# Mutations at the interface between an antibody Fv and PaREP2a

## The starting design

The starting design was an antibody Fv modelled against the strands and adjoining loops of PaREP2a from Pyrobaculum.

Target sequence: MELPPGAKYKVYKTKKYTIYYLLDNVELKSEPERRIISGGHEFLYFGNTIVIRPIESSQAREAP

Starting design: VH: QVQLVQSGAEVKKPGASVKVSCKASGYTFTEYVIHWVRQAPGQGLEWMGYIDPEIGRTKYNEKFRGKATMTSDTSASTAYMELSSLRSDDTAVYYCARPEEFLGSIAYWGQGTTVTVSS VL: DIVMTQSPSTLSASVGDRVTITCKASQDVEDDLAWYQQKPGKAPKLLISDADTLASGVPSRFSGSGSGTEFTLTISSLQPDDFATYFCQQDLFLLATFGQGTKLEIK

Predicted complex (target, then binder):
Amino acid sequence: MELPPGAKYKVYKTKKYTIYYLLDNVELKSEPERRIISGGHEFLYFGNTIVIRPIESSQAREAP
Amino acid sequence: QVQLVQSGAEVKKPGASVKVSCKASGYTFTEYVIHWVRQAPGQGLEWMGYIDPEIGRTKYNEKFRGKATMTSDTSASTAYMELSSLRSDDTAVYYCARPEEFLGSIAYWGQGTTVTVSS
Amino acid sequence: DIVMTQSPSTLSASVGDRVTITCKASQDVEDDLAWYQQKPGKAPKLLISDADTLASGVPSRFSGSGSGTEFTLTISSLQPDDFATYFCQQDLFLLATFGQGTKLEIK
């Protein structure tokens, strides 16, 4: 799985996953193995990688 | 040693607001989120949301959106949670807590702050 | 959204008993499941992370098992210190979700 150039994100690591928490709803070229929707975000599973993207294009609506 | 020390108990009237503080020590404050968890009298634990102090990102349980506002002051290693328009059913113990990892078990808990809302 | 359901809500047992508490998730949470112990007037204490990993300093009589949607916490031989309320919690989906709790009482 490969993120588009210029995508903005924060990386989190757990024992099992590397998590790319996207700041924007960026289109991905690969199909995920699993897709979950929770809390206004999509969780897209690619092996040991989770990409989290907002359902809307701005994560700023989550912050005060 | 990781410690989270919360501000003291508060008694408020309906309609008021309260701001609970959570001072962190023993680790780099900006490296971990701070969760807020509520427990009403005789009830279970209810996740309210978190703040990521590095970037200011907050995530709220929708039940508490508009009720709770989470902020932090990195120079003071302190997280805050403000509750507005208090009602009697906001009476609870409020905990701040830090996970081991971003998506992980919550290993470190503050002592709790009792907020009582009564006429 | 994920609902975590514990059973039983209350469990009466004697010192020395083996007890089991169950937690069910409404969706697959893999092994991202924690167990907490809480005594009256105290903050919760982490017992088990990742479904089966004992937290530091927790006695070996505590164990966890399960994956996906069903999980158990087992205490192999109850001690007086173990009478408390127990919570499960998932954090796979950014929204830390707790079960409603199981109160373990002395019989």

Binder residues are prefixed HC (heavy chain) or LC (light chain), and residues without a prefix belong to the target. Numbering is sequential along each chain and follows no antibody scheme.

In CDR-H2, HC D52 and HC E54 formed salt bridges with the target's K10, while CDR-H3 lay against Y12 and T14. Acidic residues in CDR-L1 and CDR-L2 paired with K15, K16 and R34. In CDR-L3, LC F93 and LC L94 covered a hydrophobic surface formed by Y21, I36, F43 and I52.

All structures and outcomes here were computed predictions, not laboratory measurements. Each step was made on, and compared with, the best design up to that point, called the parent.

## Step 1: HC R57Y and LC L94G

HC R57Y replaced an arginine resting on Y21, and LC L94G removed a side chain touching Y21, F43 and I52. The predicted outcome for binding was essentially no change, and the parent was kept. Neither new residue could be placed with confidence, so the result said little about what either position needed.

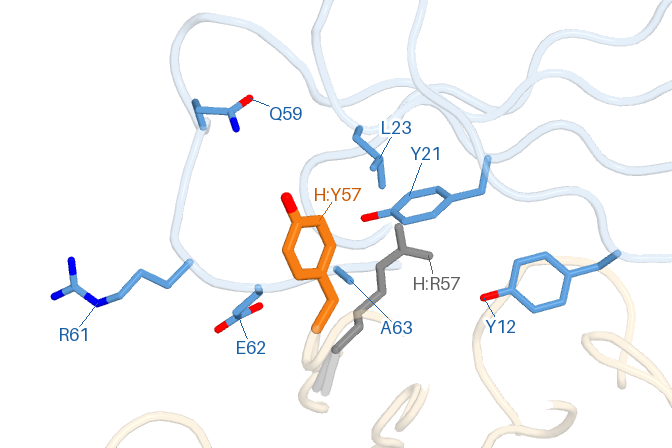
HC R57Y, with the old side chain in gray, the new one in orange and target residues, including Y12, Y21 and L23, in blue. Each close-up shows one of several predicted models, with close polar atoms joined by dashes; a bond that most other predictions lack is treated as absent in the text.

## Step 2: LC D32F

LC D32F replaced a CDR-L1 aspartate that only grazed K16. Following this mutation, the Fv was predicted to bind far more tightly, and it became the parent.

The phenylalanine packed against Y17 and I19, and the pose shifted. HC R57 gained hydrogen bonds to Y21 and the L22 backbone, and the HC T30 backbone gained one to K10, while those from HC D52 to Y12 and HC K59 to H41 were lost. The ring probably buried nonpolar surface that a carboxylate could not use, although the new pose may also have contributed.

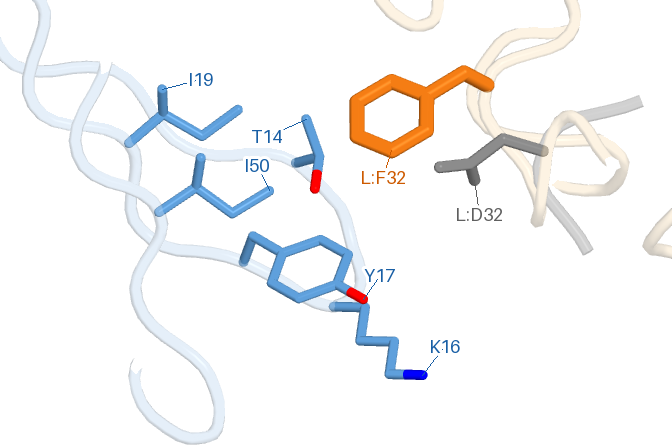
LC D32F with target residues T14, K16, Y17, I19 and I50.

## Step 3: HC L103E and LC L94H

HC L103E replaced a CDR-H3 leucine lying against Y12 and Y21, and LC L94H replaced one seated among Y21, H41, F43 and I52. With both installed, the Fv was modelled as a far inferior binder and was set aside.

The glutamate kept only Y12, and the histidine lost H41 and I52. Polar groups likely suited this largely aromatic surface poorly, but the cost could not be divided between the mutations.

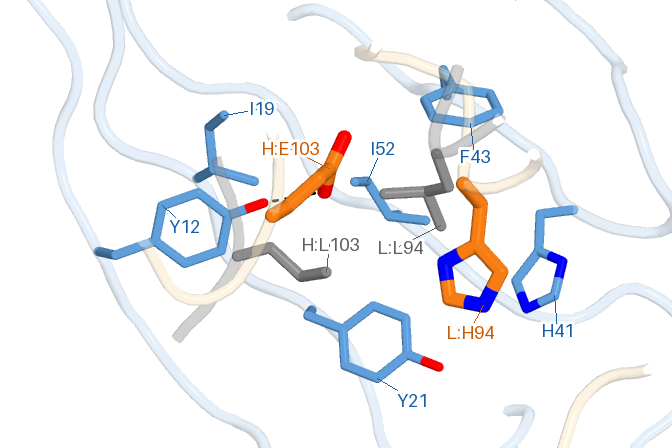
LC L94H and HC L103E with target residues Y12, I19, Y21, H41, F43 and I52.

## Step 4: HC F102V

HC F102V shortened a CDR-H3 side chain that spanned K10, Y12 and Y21. Predicted affinity fell, and the phenylalanine was retained.

Valine still met K10 and Y12 but no longer reached Y21, and HC R57 lost its hold on Y21 and the L22 backbone. New light-chain contacts with K15 and I50 apparently did not compensate. The larger ring may have helped seat both heavy-chain loops around Y21.

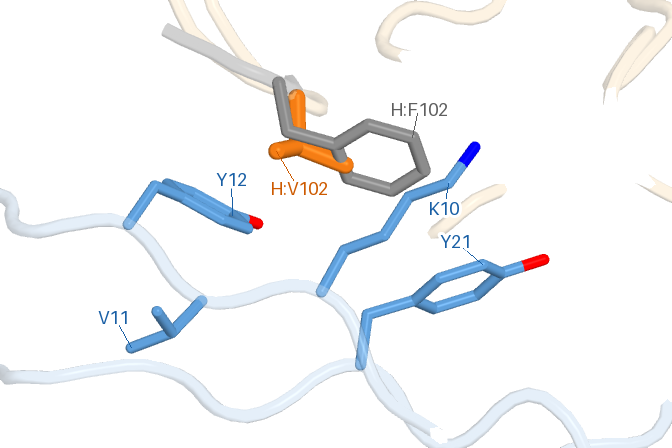
HC F102V with target residues K10, V11, Y12 and Y21.

## Step 5: HC D52L

HC D52L replaced the CDR-H2 aspartate that formed a salt bridge with K10. The resulting Fv was expected to bind more tightly and became the parent, carrying LC D32F with it.

The leucine only brushed Y21 and L23, and both the salt bridge and the HC T30 hydrogen bond to K10 disappeared, so the contacts did not explain the gain. Possibly, with HC E54 already paired to K10, a second carboxylate cost more to strip of water than it returned.

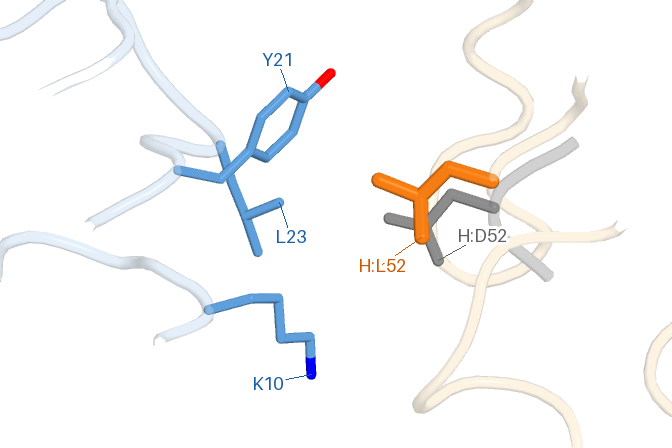
HC D52L with target residues K10, Y21 and L23.

## Step 6: LC L94F

LC L94F put an aromatic ring where leucine contacted Y21, H41, F43 and I52. Relative to the parent, computed binding deteriorated, and the leucine stayed.

Phenylalanine touched the same residues, but the heavy-chain contacts changed. HC Y50 gained hydrogen bonds to Y21 and H41, whereas HC K59 and HC E101 lost theirs to the backbones of G39 and K13, respectively. The extra bulk may have been accommodated at the expense of the fit elsewhere.

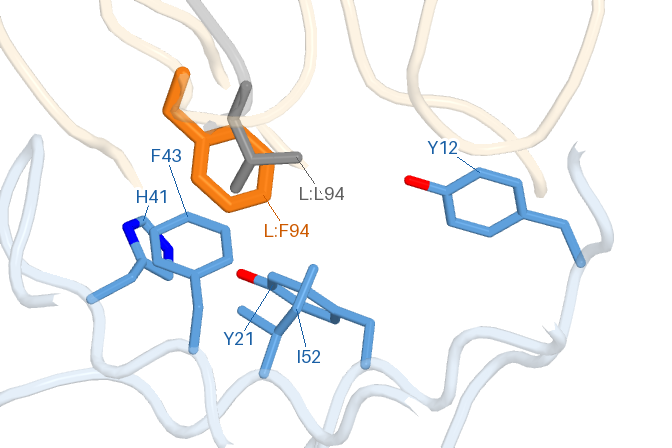
LC L94F with target residues Y12, Y21, H41, F43 and I52.

## Step 7: HC T58N

HC T58N altered a CDR-H2 threonine that had no lasting contact with the target. The modelled outcome was no appreciable change in binding, and the parent was kept.

The asparagine skimmed Q59, E62 and A63. Elsewhere, LC D52 came against K15 and LC F32 lost I19. The position seemed too peripheral for this exchange to matter.

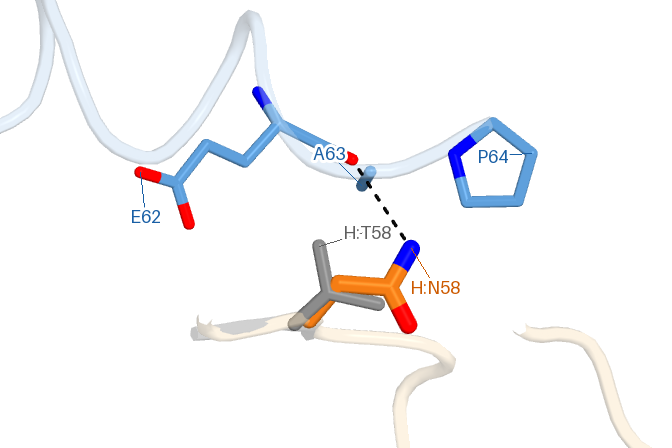
HC T58N with target residues E62, A63 and P64.

## Step 8: LC F93V

LC F93V removed a CDR-L3 ring that covered I36, S38 and F43. Following the mutation, the Fv was predicted to bind less tightly, and it was not carried forward.

Valine kept S38 and F43 but lost I36, and the hydrogen bond from HC E101 to the K13 backbone was also lost. The smaller side chain probably left part of the hydrophobic patch uncovered.

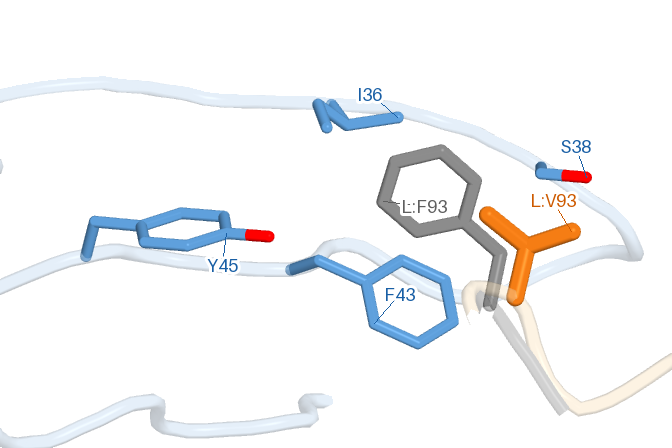
LC F93V with target residues I36, S38, F43 and Y45.

## Step 9: LC L94R

LC L94R introduced a positive charge where leucine lay among Y21, H41, F43 and I52. With it installed, the Fv was modelled as an inferior binder, and the parent stood.

The pose shifted, and the arginine made only glancing contact with S38 and G39. Hydrogen bonds to the G39 and K13 backbones were lost, although HC Y50 gained one to Y21. The long, charged side chain was likely unable to settle in the mostly nonpolar site that leucine had filled.

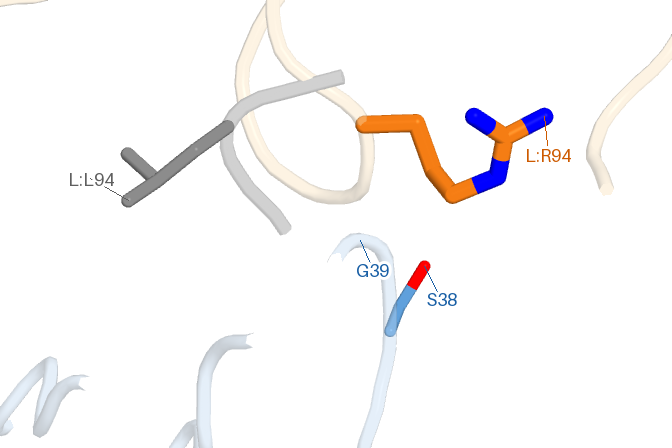
LC L94R with target residues S38 and G39, with the old binder laid onto the new pose.

## Step 10: HC R57Y

HC R57Y, this time alone, replaced an arginine that now hydrogen-bonded to Y21 and the backbones of L22 and L23 and leaned on P54. Predicted affinity fell sharply, and the arginine was retained.

The tyrosine lay against H41 and kept none of those interactions, presumably because it could not mimic the flexible reach and multiple donors of arginine. The mutation had appeared neutral in step 1, but there it was paired with LC L94G, the pose was uncertain, and the parent lacked these hydrogen bonds.

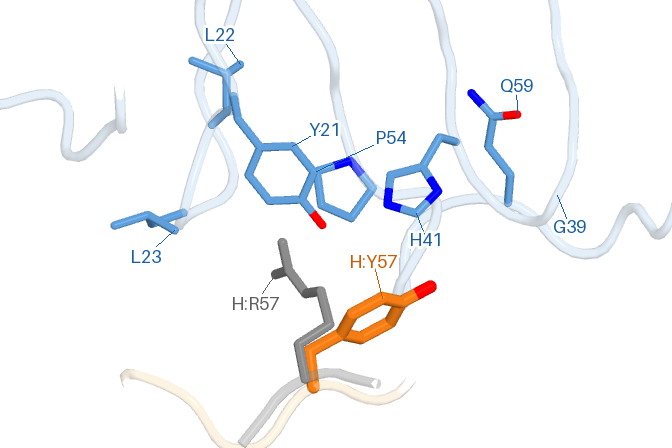
HC R57Y with target residues including Y21, L22, L23, H41 and P54.

## Step 11: LC D31G

LC D31G removed a CDR-L1 carboxylate that formed a salt bridge with K15. The Fv was expected to bind about as tightly as the parent, which was kept.

Glycine made no persistent contact, and neighboring LC E30 moved its packing from Y17 to Y45. The salt bridge may have been worth little, as is common where water competes for surface charges.

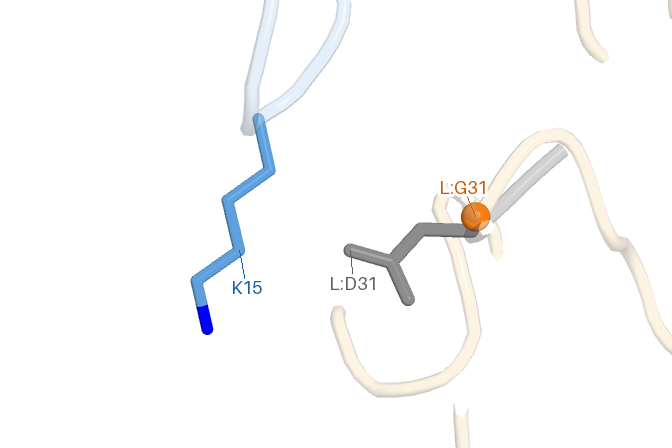
LC D31G with target residue K15.

## Step 12: HC E54Q and HC G104Y

HC E54Q neutralized the glutamate paired with K10, and HC G104Y added a ring to a CDR-H3 position that scarcely reached Y12. Relative to the parent, computed binding deteriorated greatly, and both mutations were dropped.

The glutamine only grazed K10 and L23. The tyrosine packed against and hydrogen-bonded to Y12, but HC E101 lost its bond to the K13 backbone and LC D50 lost T14. Loss of the salt bridge to K10, crowding by the tyrosine, or both could have been responsible.

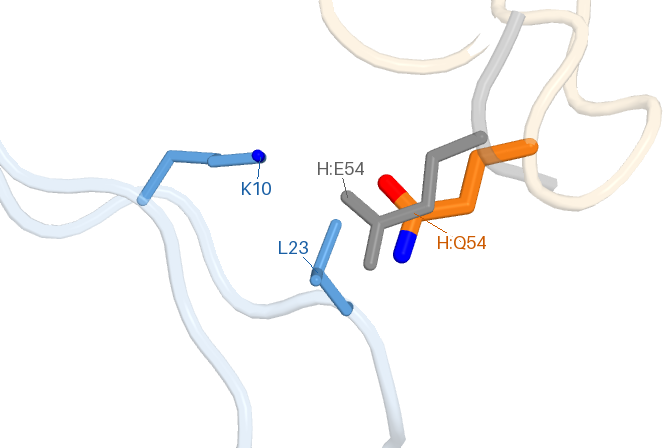
HC E54Q with target residues K10 and L23.

## Step 13: HC L52I and LC A96S

HC L52I reshaped the leucine that brushed Y21 and L23, and LC A96S changed a CDR-L3 alanine with no stable target contact. The predicted outcome for binding was an improvement, and this variant became the parent.

The isoleucine packed against Y21, the serine still made no stable contact, and LC D52 came against K15. A better fit of the β-branched side chain was plausible, but neither mutation was tested alone, and an indirect effect of the serine could not be excluded.

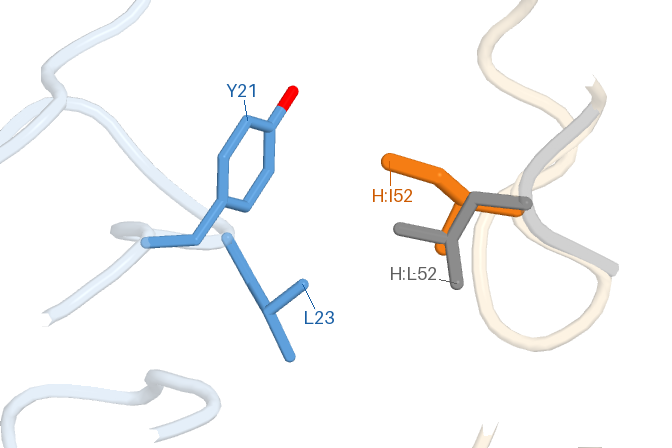
HC L52I with target residues Y21 and L23.

## Step 14: HC E101D

HC E101D shortened a CDR-H3 glutamate that lay on Y12 and hydrogen-bonded to the K13 backbone. Following the mutation, the Fv was predicted to bind about as tightly as the parent, which was retained.

Aspartate kept Y12 but lost the hydrogen bond. This suggested that losing the same bond had not, by itself, caused the declines in steps 6, 8, 9 and 12.

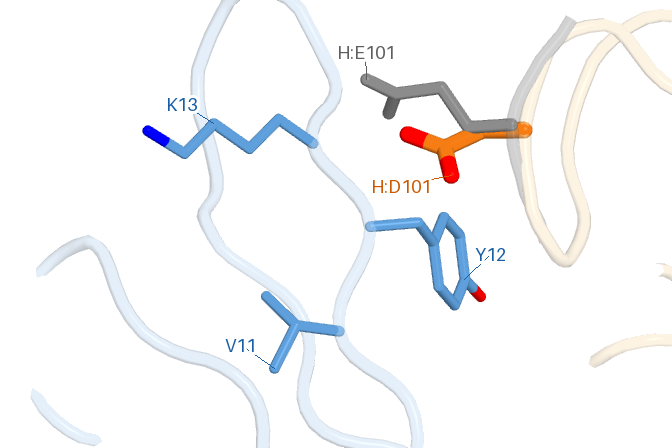
HC E101D with target residues V11, Y12 and K13.

## Step 15: HC T58N

HC T58N was made again, in a parent whose threonine lightly touched R61 and E62. With it installed, the Fv was modelled as a roughly equivalent binder, and the threonine was kept. The asparagine merely skimmed E62, again consistent with a position at the rim of the interface.

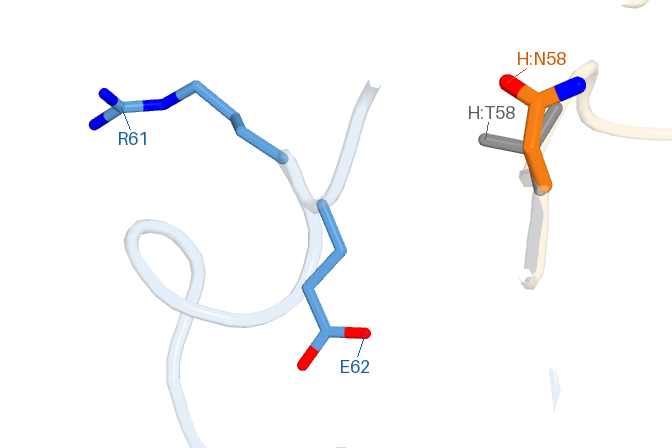
HC T58N with target residues R61 and E62.

## The design carrying HC D52I, LC D32F and LC A96S

The best design was the variant from step 13. It was predicted to bind far better than the starting design, and its interface was modelled with confidence.

Final design: VH: QVQLVQSGAEVKKPGASVKVSCKASGYTFTEYVIHWVRQAPGQGLEWMGYIIPEIGRTKYNEKFRGKATMTSDTSASTAYMELSSLRSDDTAVYYCARPEEFLGSIAYWGQGTTVTVSS VL: DIVMTQSPSTLSASVGDRVTITCKASQDVEDFLAWYQQKPGKAPKLLISDADTLASGVPSRFSGSGSGTEFTLTISSLQPDDFATYFCQQDLFLLSTFGQGTKLEIK

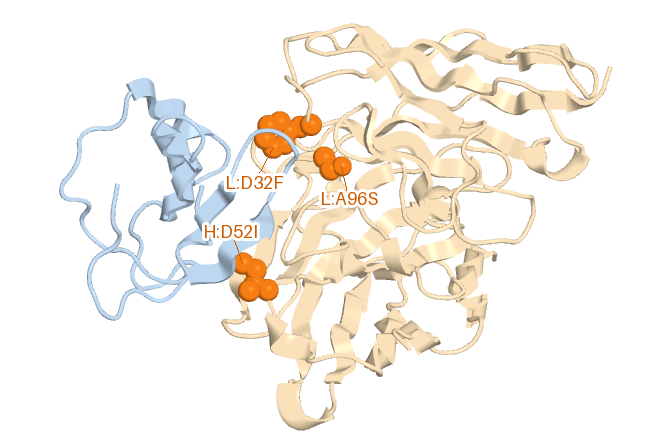
The whole final complex, with the target in pale blue, the binder in pale orange and the side chains that differ from the start as orange spheres.

## What the predictions favored against PaREP2a

The predictions favored well-fitted nonpolar side chains across the target's strands and the adjoining loop. Phenylalanine suited LC 32 against Y17 and I19, LC 93 against I36 and F43, and HC 102 against Y12 and Y21. Leucine at LC 94, among Y21, H41, F43 and I52, was preferred to phenylalanine or arginine. At HC 52, beside Y21, an aliphatic residue was preferred to aspartate.

Among polar contacts, the clearest preference was for arginine at HC 57 once it was bonded to Y21 and the nearby backbone. Glutamate at HC 54 facing K10, leucine at HC 103 and glycine at HC 104 also seemed worth keeping, though the evidence came only from paired mutations. LC 31, HC 58 and HC 101 tolerated the substitutions tried.

The changes to avoid, by these predictions, were shrinking the rings at HC 102 and LC 93, adding bulk or charge at LC 94, and giving up the hydrogen bonds of HC R57.